User: The target is a YlxR domain-containing protein from Calidithermus: MKPKHVPERMCVACRRRRPKRELLRIVLTSEGPVIDPTGKKPGRGAYVCPDEAECWAEKKLRRFAGAKAATLSQALFTLLGPAVSEKPSS

The starting binder is a nanobody: DVQLVESGGGLVQAGGSLGLSCAASGTISIVFNMGWYRQAPGKQREMVATSNILGITNYADSAKGRFTISRDNAKNTVYLQMNSLKPEDTAVYYCNYLKVPSIERIPNYWGQGTQVTVSS

The predicted pose of the binder on its target:
């Protein structure tokens, strides 16, 4: 039985290789980084661990996102962090 | 513009079950988070359950084991199955959609709410 090929990508924050399907894709656009959860957005992408909050830290994202690292970090915590920690407006 | 329409609310006796649904209409893009929140009179709106496009779900402690969130990404529809209902579950239930973000702005949409009343 031949081994199954599993595409891997490297997380831009922690530099670990993981199966591509376990990572969240981020695309750099002219307006800055955009989170691409389906992987269908055109352009060059990078990948981040969606299950490791350490990987969403601004300092870990700086080489990839530059001046947008703080904003990207906040977006990742908003989308991937605990949903109960933020109250909706009433 | 996106409009969210909740349905499935109503009056039910304690111990009963109720299924809620929320469908989006209007200009639809990929929705990252879908969720259910509730607000009882005089109280703050609280999270009940969320489901993201990556398959991660979260439940409030009060909902664990009794409520089940599910989503249909093709229809941009989220469901909440509520079992073993208690009078303390009485509230207006709101659905919430969070669209694929621009990192400068993450669009956030709320429905108008559906009343759930659980009688003892």
């Amino acid at each position: 039985m031949k081994p199954k090929h599993v595409p891997e990508r490297m997380c831009v924050a922690c530099r670990r290789r993981r199966p591509k399907r376990e990572l969240l894709r981020i695309v750099l656009t002219s307006e800055g980084p955009v989170i691409d959860p389906t992987g269908k957005k055109p352009g060059r992408g990078a990948y981040v661990c969606p299950d490791e909050a350490e990987c969403w830290a601004e300092k870990k994202l700086r080489r990839f996102a530059g001046a947008k690292a703080a904003t990207l970090s906040q977006a990742l915590f908003t989308l991937l962090g605990p949903a109960v920690s933020e109250k909706p407006s009433s | 513009d996106v409009q969210l329409v909740e349905s499935g609310g109503g009056l039910v006796q304690a111990g009963g079950s109720l299924g809620l649904s929320c469908a989006a209409s209007g200009t639809i893009s990929i929705v990252f988070n879908m969720g259910w929140y509730r607000q009882a009179p005089g109280k703050q709106r609280e999270m009940v359950a969320t489901s993201n496009i990556l398959g991660i779900t979260n439940y409030a402690d009060s909902a664990k084991g009794r409520f089940t969130i599910s989503r249909d990404n093709a229809k941009n529809t989220v469901y909440l199955q509520m079992n073993s209902l208690k009078p303390e579950d009485t509230a207006v239930y709101y659905c919430n959609y969070l669209k694929v973000p621009s990192i400068e702005r993450i669009p956030n949409y709320w429905g108008q709410g559906t009343q759930v009343t659980v009688s003892s």

What is the site like?

Model: It combines nonpolar target residues, including Leu24, Ile35, Pro37 and Leu79, with charged ones such as Lys41 and Lys68. Numbering runs sequentially along each chain, without an antibody scheme. All structures and binding effects here are predictions, not experimental findings. The starting design, our first reference, has no reliable placement on the target, so its contacts are unknown.

User: What does changing binder Ile103 to Phe in CDR3 do?

Model: The modelled interaction gets weaker. The aromatic mutant also lacks a reliable pose, so contacts cannot say why.

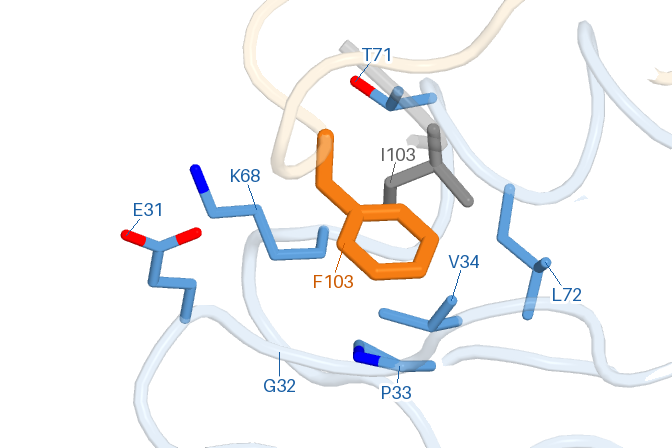
Ile103 to Phe, with the old side chain gray, the new one orange, and target residues including Pro33, Lys68 and Leu72 blue. Each close-up shows one of several predicted models, with close polar atoms joined by dashes; the text counts only contacts that most of the models share.

User: And Phe32 to Ile in CDR1 with Ile53 to Tyr in CDR2?

Model: Removing one ring and adding another weakens the modelled interaction, and placement stays uncertain.

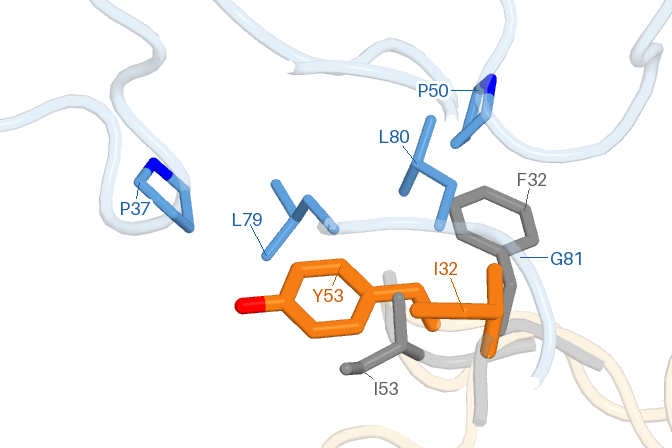
Phe32 to Ile and Ile53 to Tyr near target Pro37, Pro50 and Leu79, with the old binder overlaid on the new pose.

User: What about Glu104 to Asp with Ile106 to Arg, both in CDR3?

Model: This shortens an acid and adds a positive charge. The modelled interaction weakens, with no dependable pose to interpret.

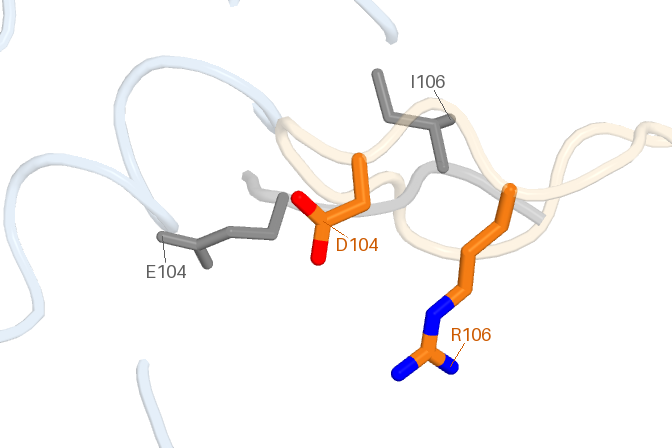
Glu104 to Asp and Ile106 to Arg, with the old binder overlaid on the new pose and no target residue nearby.

User: How does Ile103 to His fare?

Model: With this more polar ring, the modelled interaction is weaker and the pose unresolved.

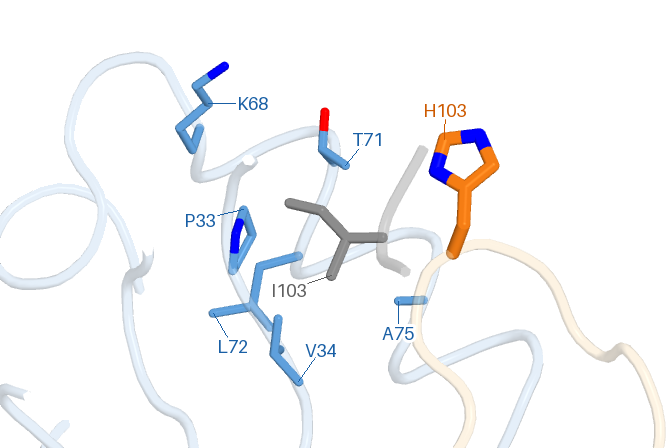
Ile103 to His near target Pro33, Thr71 and Leu72.

User: And Ile103 to Leu?

Model: Only the branch point moves, yet the modelled interaction weakens. Shape may matter here, though no trustworthy pose confirms it.

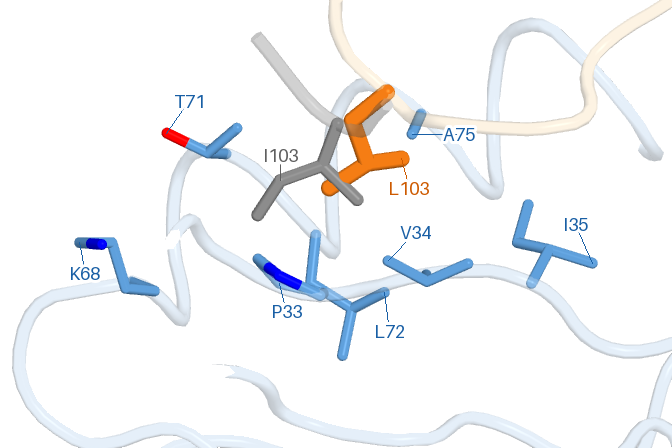
Ile103 to Leu near target Ile35, Leu72 and Ala75.

User: What about Phe32 to Tyr with Val100 to Thr in CDR3?

Model: Each introduces a hydroxyl. The mutant has a weaker modelled interaction and no settled placement to explain it.

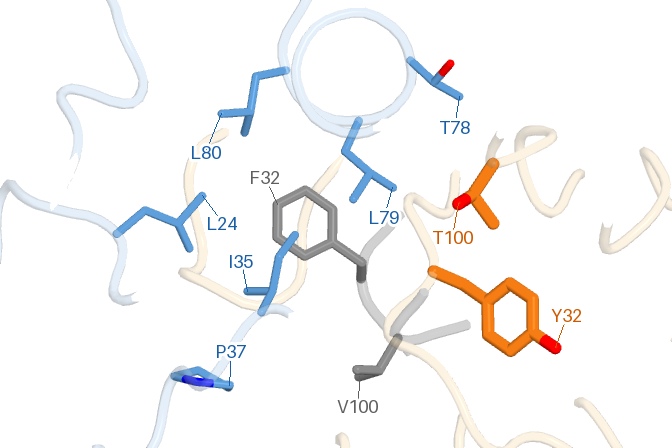
Phe32 to Tyr and Val100 to Thr near target Ile35, Pro37 and Leu79.

User: And Ile30 to Leu in CDR1 with Ile106 to Val?

Model: Both stay nonpolar, but the modelled interaction gets weaker. Contacts remain unknown.

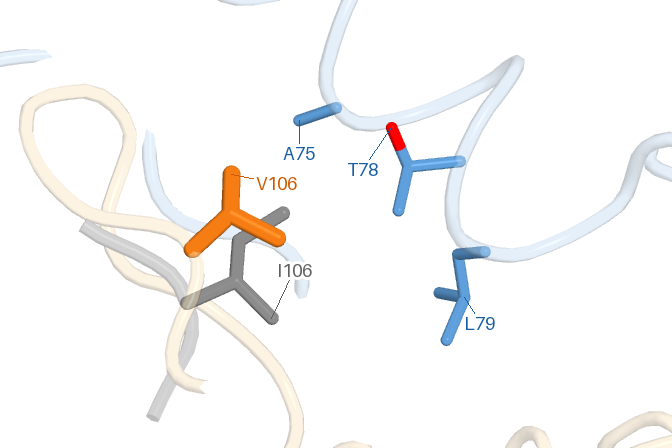
Ile106 to Val near target Ala75, Thr78 and Leu79.

User: What happens with Ile103 to Asn and Ile106 to Tyr?

Model: An amide and a phenol replace two aliphatic groups, and the modelled interaction weakens without a clear pose. The start remains the reference.

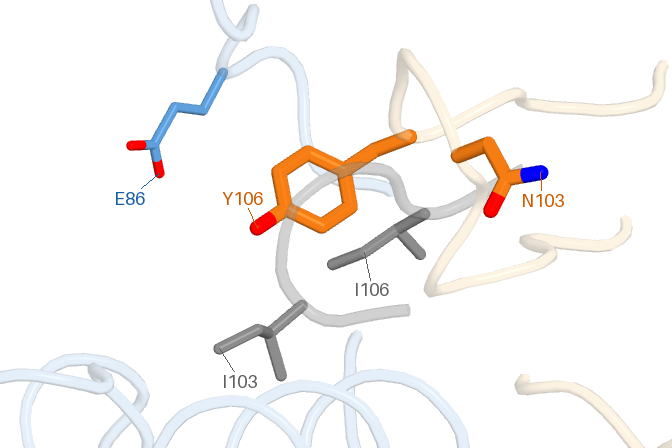
Ile103 to Asn and Ile106 to Tyr near target Glu86, with the old binder overlaid on the new pose.

User: And Ser102 to Thr in CDR3?

Model: The modelled interaction gets much stronger, and this mutant becomes the reference. The binder now has a defined pose, although Thr102 makes no lasting target contact. Contacts at this position therefore don't explain the gain. Threonine's extra methyl may restrict the loop to a shape that presents its neighbours well.

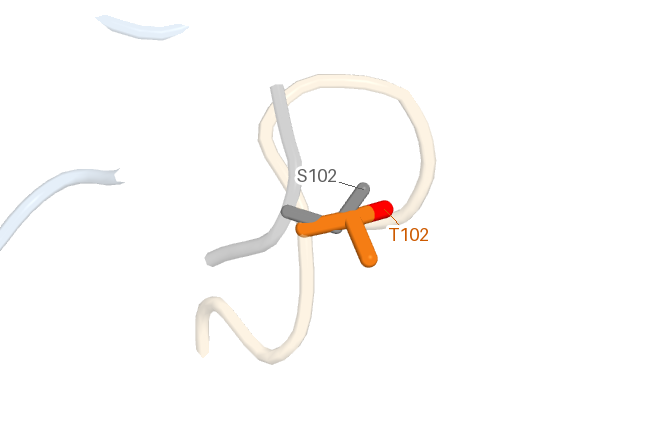
Ser102 to Thr, with no target residue close enough to draw.

User: What about Asn52 to Phe in CDR2 with Val100 to Leu?

Model: In the reference, Asn52 grazes target Leu80, while Val100 rests against target Ile35 and Leu79. The modelled interaction becomes much weaker, and the defined pose is lost. Both side chains grow, but this pair cannot separate their effects.

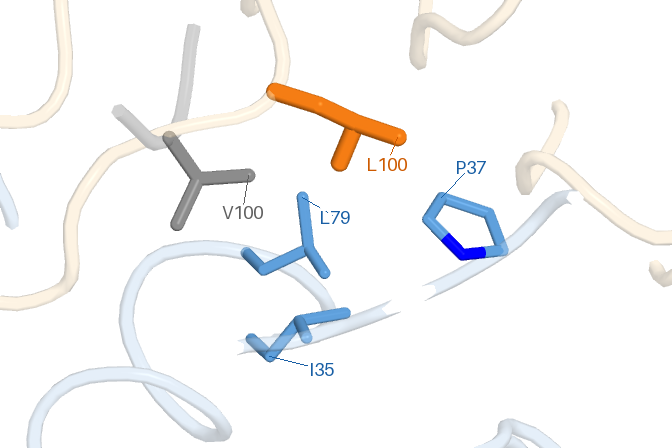
Val100 to Leu near target Ile35, Pro37 and Leu79.

User: And Asn52 to Val with Val100 to Leu?

Model: From those same contacts, the modelled interaction again weakens sharply, leaving no reliable placement. The shared Leu100 is a suspect, though neither pair isolates it.

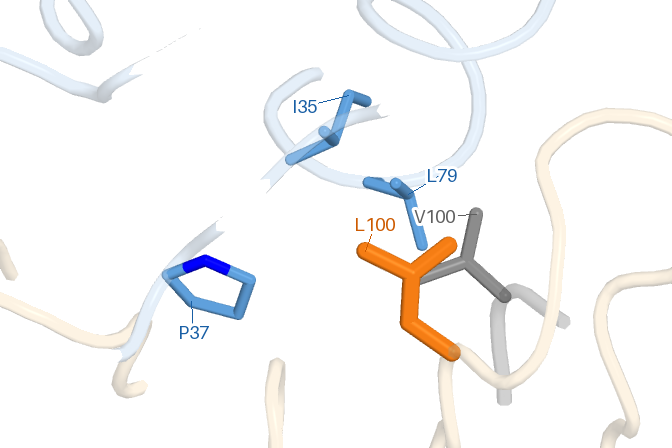
Val100 to Leu beside target Ile35, Pro37 and Leu79.

User: What does Leu98 to Gln in CDR3 do?

Model: Leu98 lies against target Leu79. The change makes the modelled interaction far weaker and the pose uncertain. A polar amide is probably a poor partner for that hydrophobic side chain.

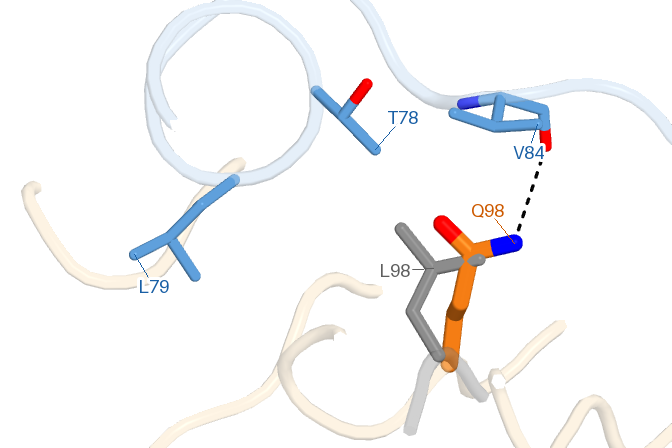
Leu98 to Gln near target Thr78, Leu79 and Val84.

User: How about Asn58 to Ile in CDR2 with Val100 to Ile?

Model: Asn58 sits against target Pro82, and Val100 against target Ile35 and Leu79. The modelled interaction is much weaker. Ile58 only skims target Leu80, Gly81 and Pro82, and Ile100 just reaches target Ile35. Added hydrophobicity apparently cannot make up for a looser fit.

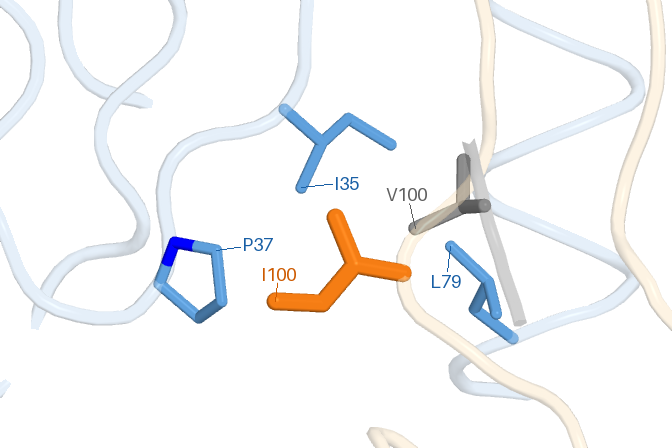
Val100 to Ile near target Ile35, Pro37 and Leu79.

User: And Val100 to Leu alone?

Model: Replacing the valine that meets target Ile35 and Leu79 weakens the modelled interaction. Leu100 contacts target Pro37 instead, suggesting that the longer side chain cannot fit where valine does. The loss is smaller than when position 52 also changes.

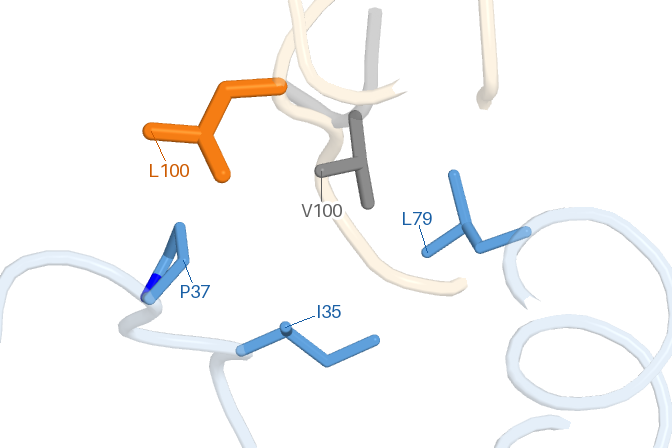
Val100 to Leu with target Ile35, Pro37 and Leu79.

User: What about Ile30 to Asp with Pro107 to Tyr in CDR3?

Model: Ile30 brushes target Thr38, and Pro107 has no consistent target contact. The modelled interaction gets stronger, so both changes join the reference. Asp30 forms a salt bridge with target Lys41, despite the like charge of target Asp36 nearby, while Tyr107 finds no steady partner.

The pose also shifts: binder Val31 settles against target Ile35, Pro37 and Leu79, as binder Phe32 leaves target Leu24, Pro37 and Leu79. The salt bridge plausibly helps, but neither change is tested alone.

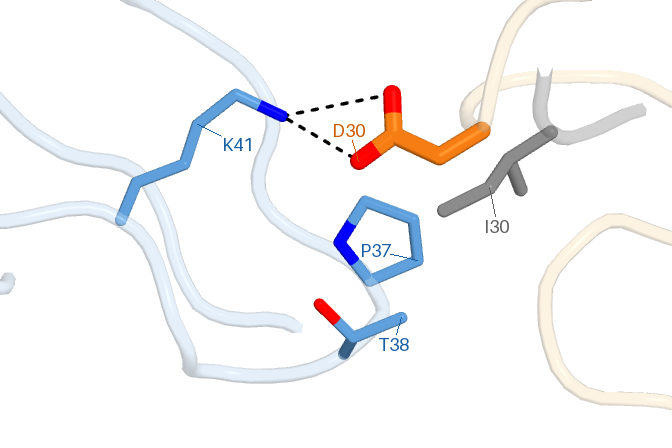
Ile30 to Asp near target Pro37, Thr38 and Lys41.

User: And Leu54 to Ile in CDR2?

Model: Leu54 touches target Leu24, Pro37 and Pro50. The modelled interaction is essentially unchanged, and the reference keeps leucine. Ile54 retains only the Pro50 contact, so the others may be dispensable at this position.

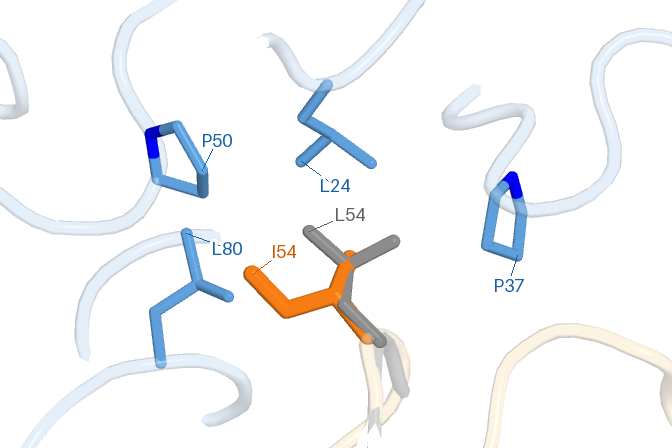
Leu54 to Ile near target Leu24, Pro37 and Pro50.

User: What happens with Asn52 to Phe and Asn58 to Lys?

Model: Asn52 now lightly touches target Leu79 and Leu80, and Asn58 grazes target Pro82 and Ala83. The pair strengthens the modelled interaction and is carried forward. Phe52 lies against target Pro82 and Ala83, while Lys58 contacts Ala83 and hydrogen-bonds to the backbone of target Ser85.

As the pose shifts, binder Ile56 gains packing against target Pro50, and binder Asn33 loses its packing against target Leu79. The longer side chains probably reach surface that the asparagines only skim, though their contributions cannot be separated. Phe52 also appears in a much weaker modelled interaction alongside Leu100, so one losing pair need not rule a residue out.

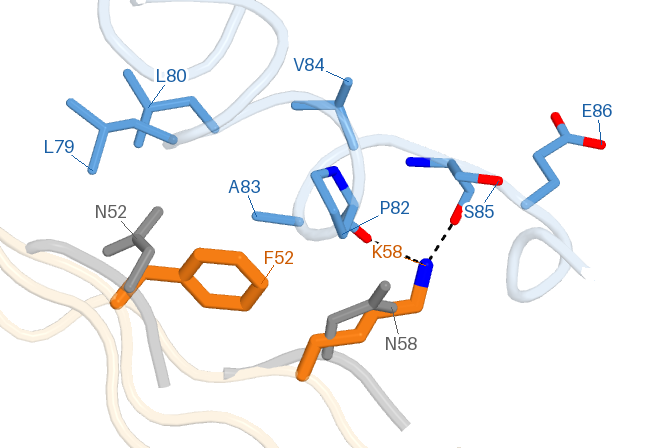
Asn52 to Phe and Asn58 to Lys near target Pro82, Ala83 and Ser85.

User: And Leu98 to Asp with Glu104 to Ala?

Model: Leu98 now rests on target Thr78. Glu104 forms a salt bridge with target Lys68 and touches target Thr71. The modelled interaction weakens greatly, and placement becomes unreliable. Putting a charge at a packing position and removing a salt bridge could each contribute.

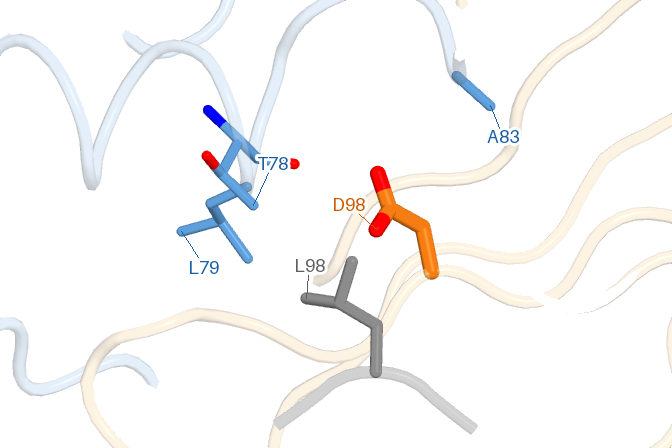
Leu98 to Asp near target Thr78, Leu79 and Ala83.

User: Which design is best overall?

Model: It carries Ile30 to Asp, Asn52 to Phe, Asn58 to Lys, Ser102 to Thr and Pro107 to Tyr: DVQLVESGGGLVQAGGSLGLSCAASGTISDVFNMGWYRQAPGKQREMVATSFILGITKYADSAKGRFTISRDNAKNTVYLQMNSLKPEDTAVYYCNYLKVPTIERIYNYWGQGTQVTVSS

Its modelled interaction is much stronger than the start's, and its interface is confidently predicted.

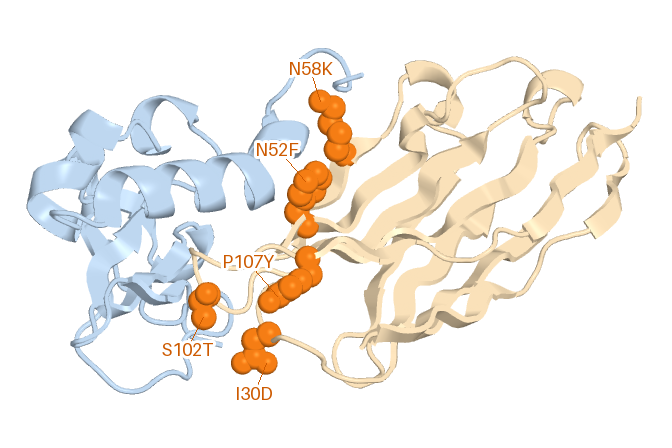
The whole final complex, with the target pale blue, the binder pale orange, and side chains that differ from the start as orange spheres.

User: What does this target want from a binder?

Model: The predictions favor a closely fitted hydrophobic centre. Binder Val31, Ile53, Leu54 and Ile56 together cover target Leu24, Ile35, Pro37, Pro50, Leu79 and Leu80. In CDR3, Leu98 and Ile106 meet target Thr78, and a compact Val100 meets target Leu79. Binder Ile103 fits between the target's strand at Pro33 and Ile35 and its helix at Thr71, Leu72 and Ala75.

Around that centre, they favor acids at binder positions 30 and 104, facing target Lys41 and Lys68. An aromatic residue at binder position 52, paired with a long hydrogen-bond donor at 58, suits the target stretch from Pro82 to Ser85. Binder Asn33 adds a hydrogen bond to the backbone of target Leu79, and framework Met47 touches target Pro88. Threonine is favored at binder position 102, possibly for loop shape.

The predictions argue against enlarging Val100 or making Leu98 polar. They also discourage replacing Ile103, although that evidence comes from mutants with uncertain poses.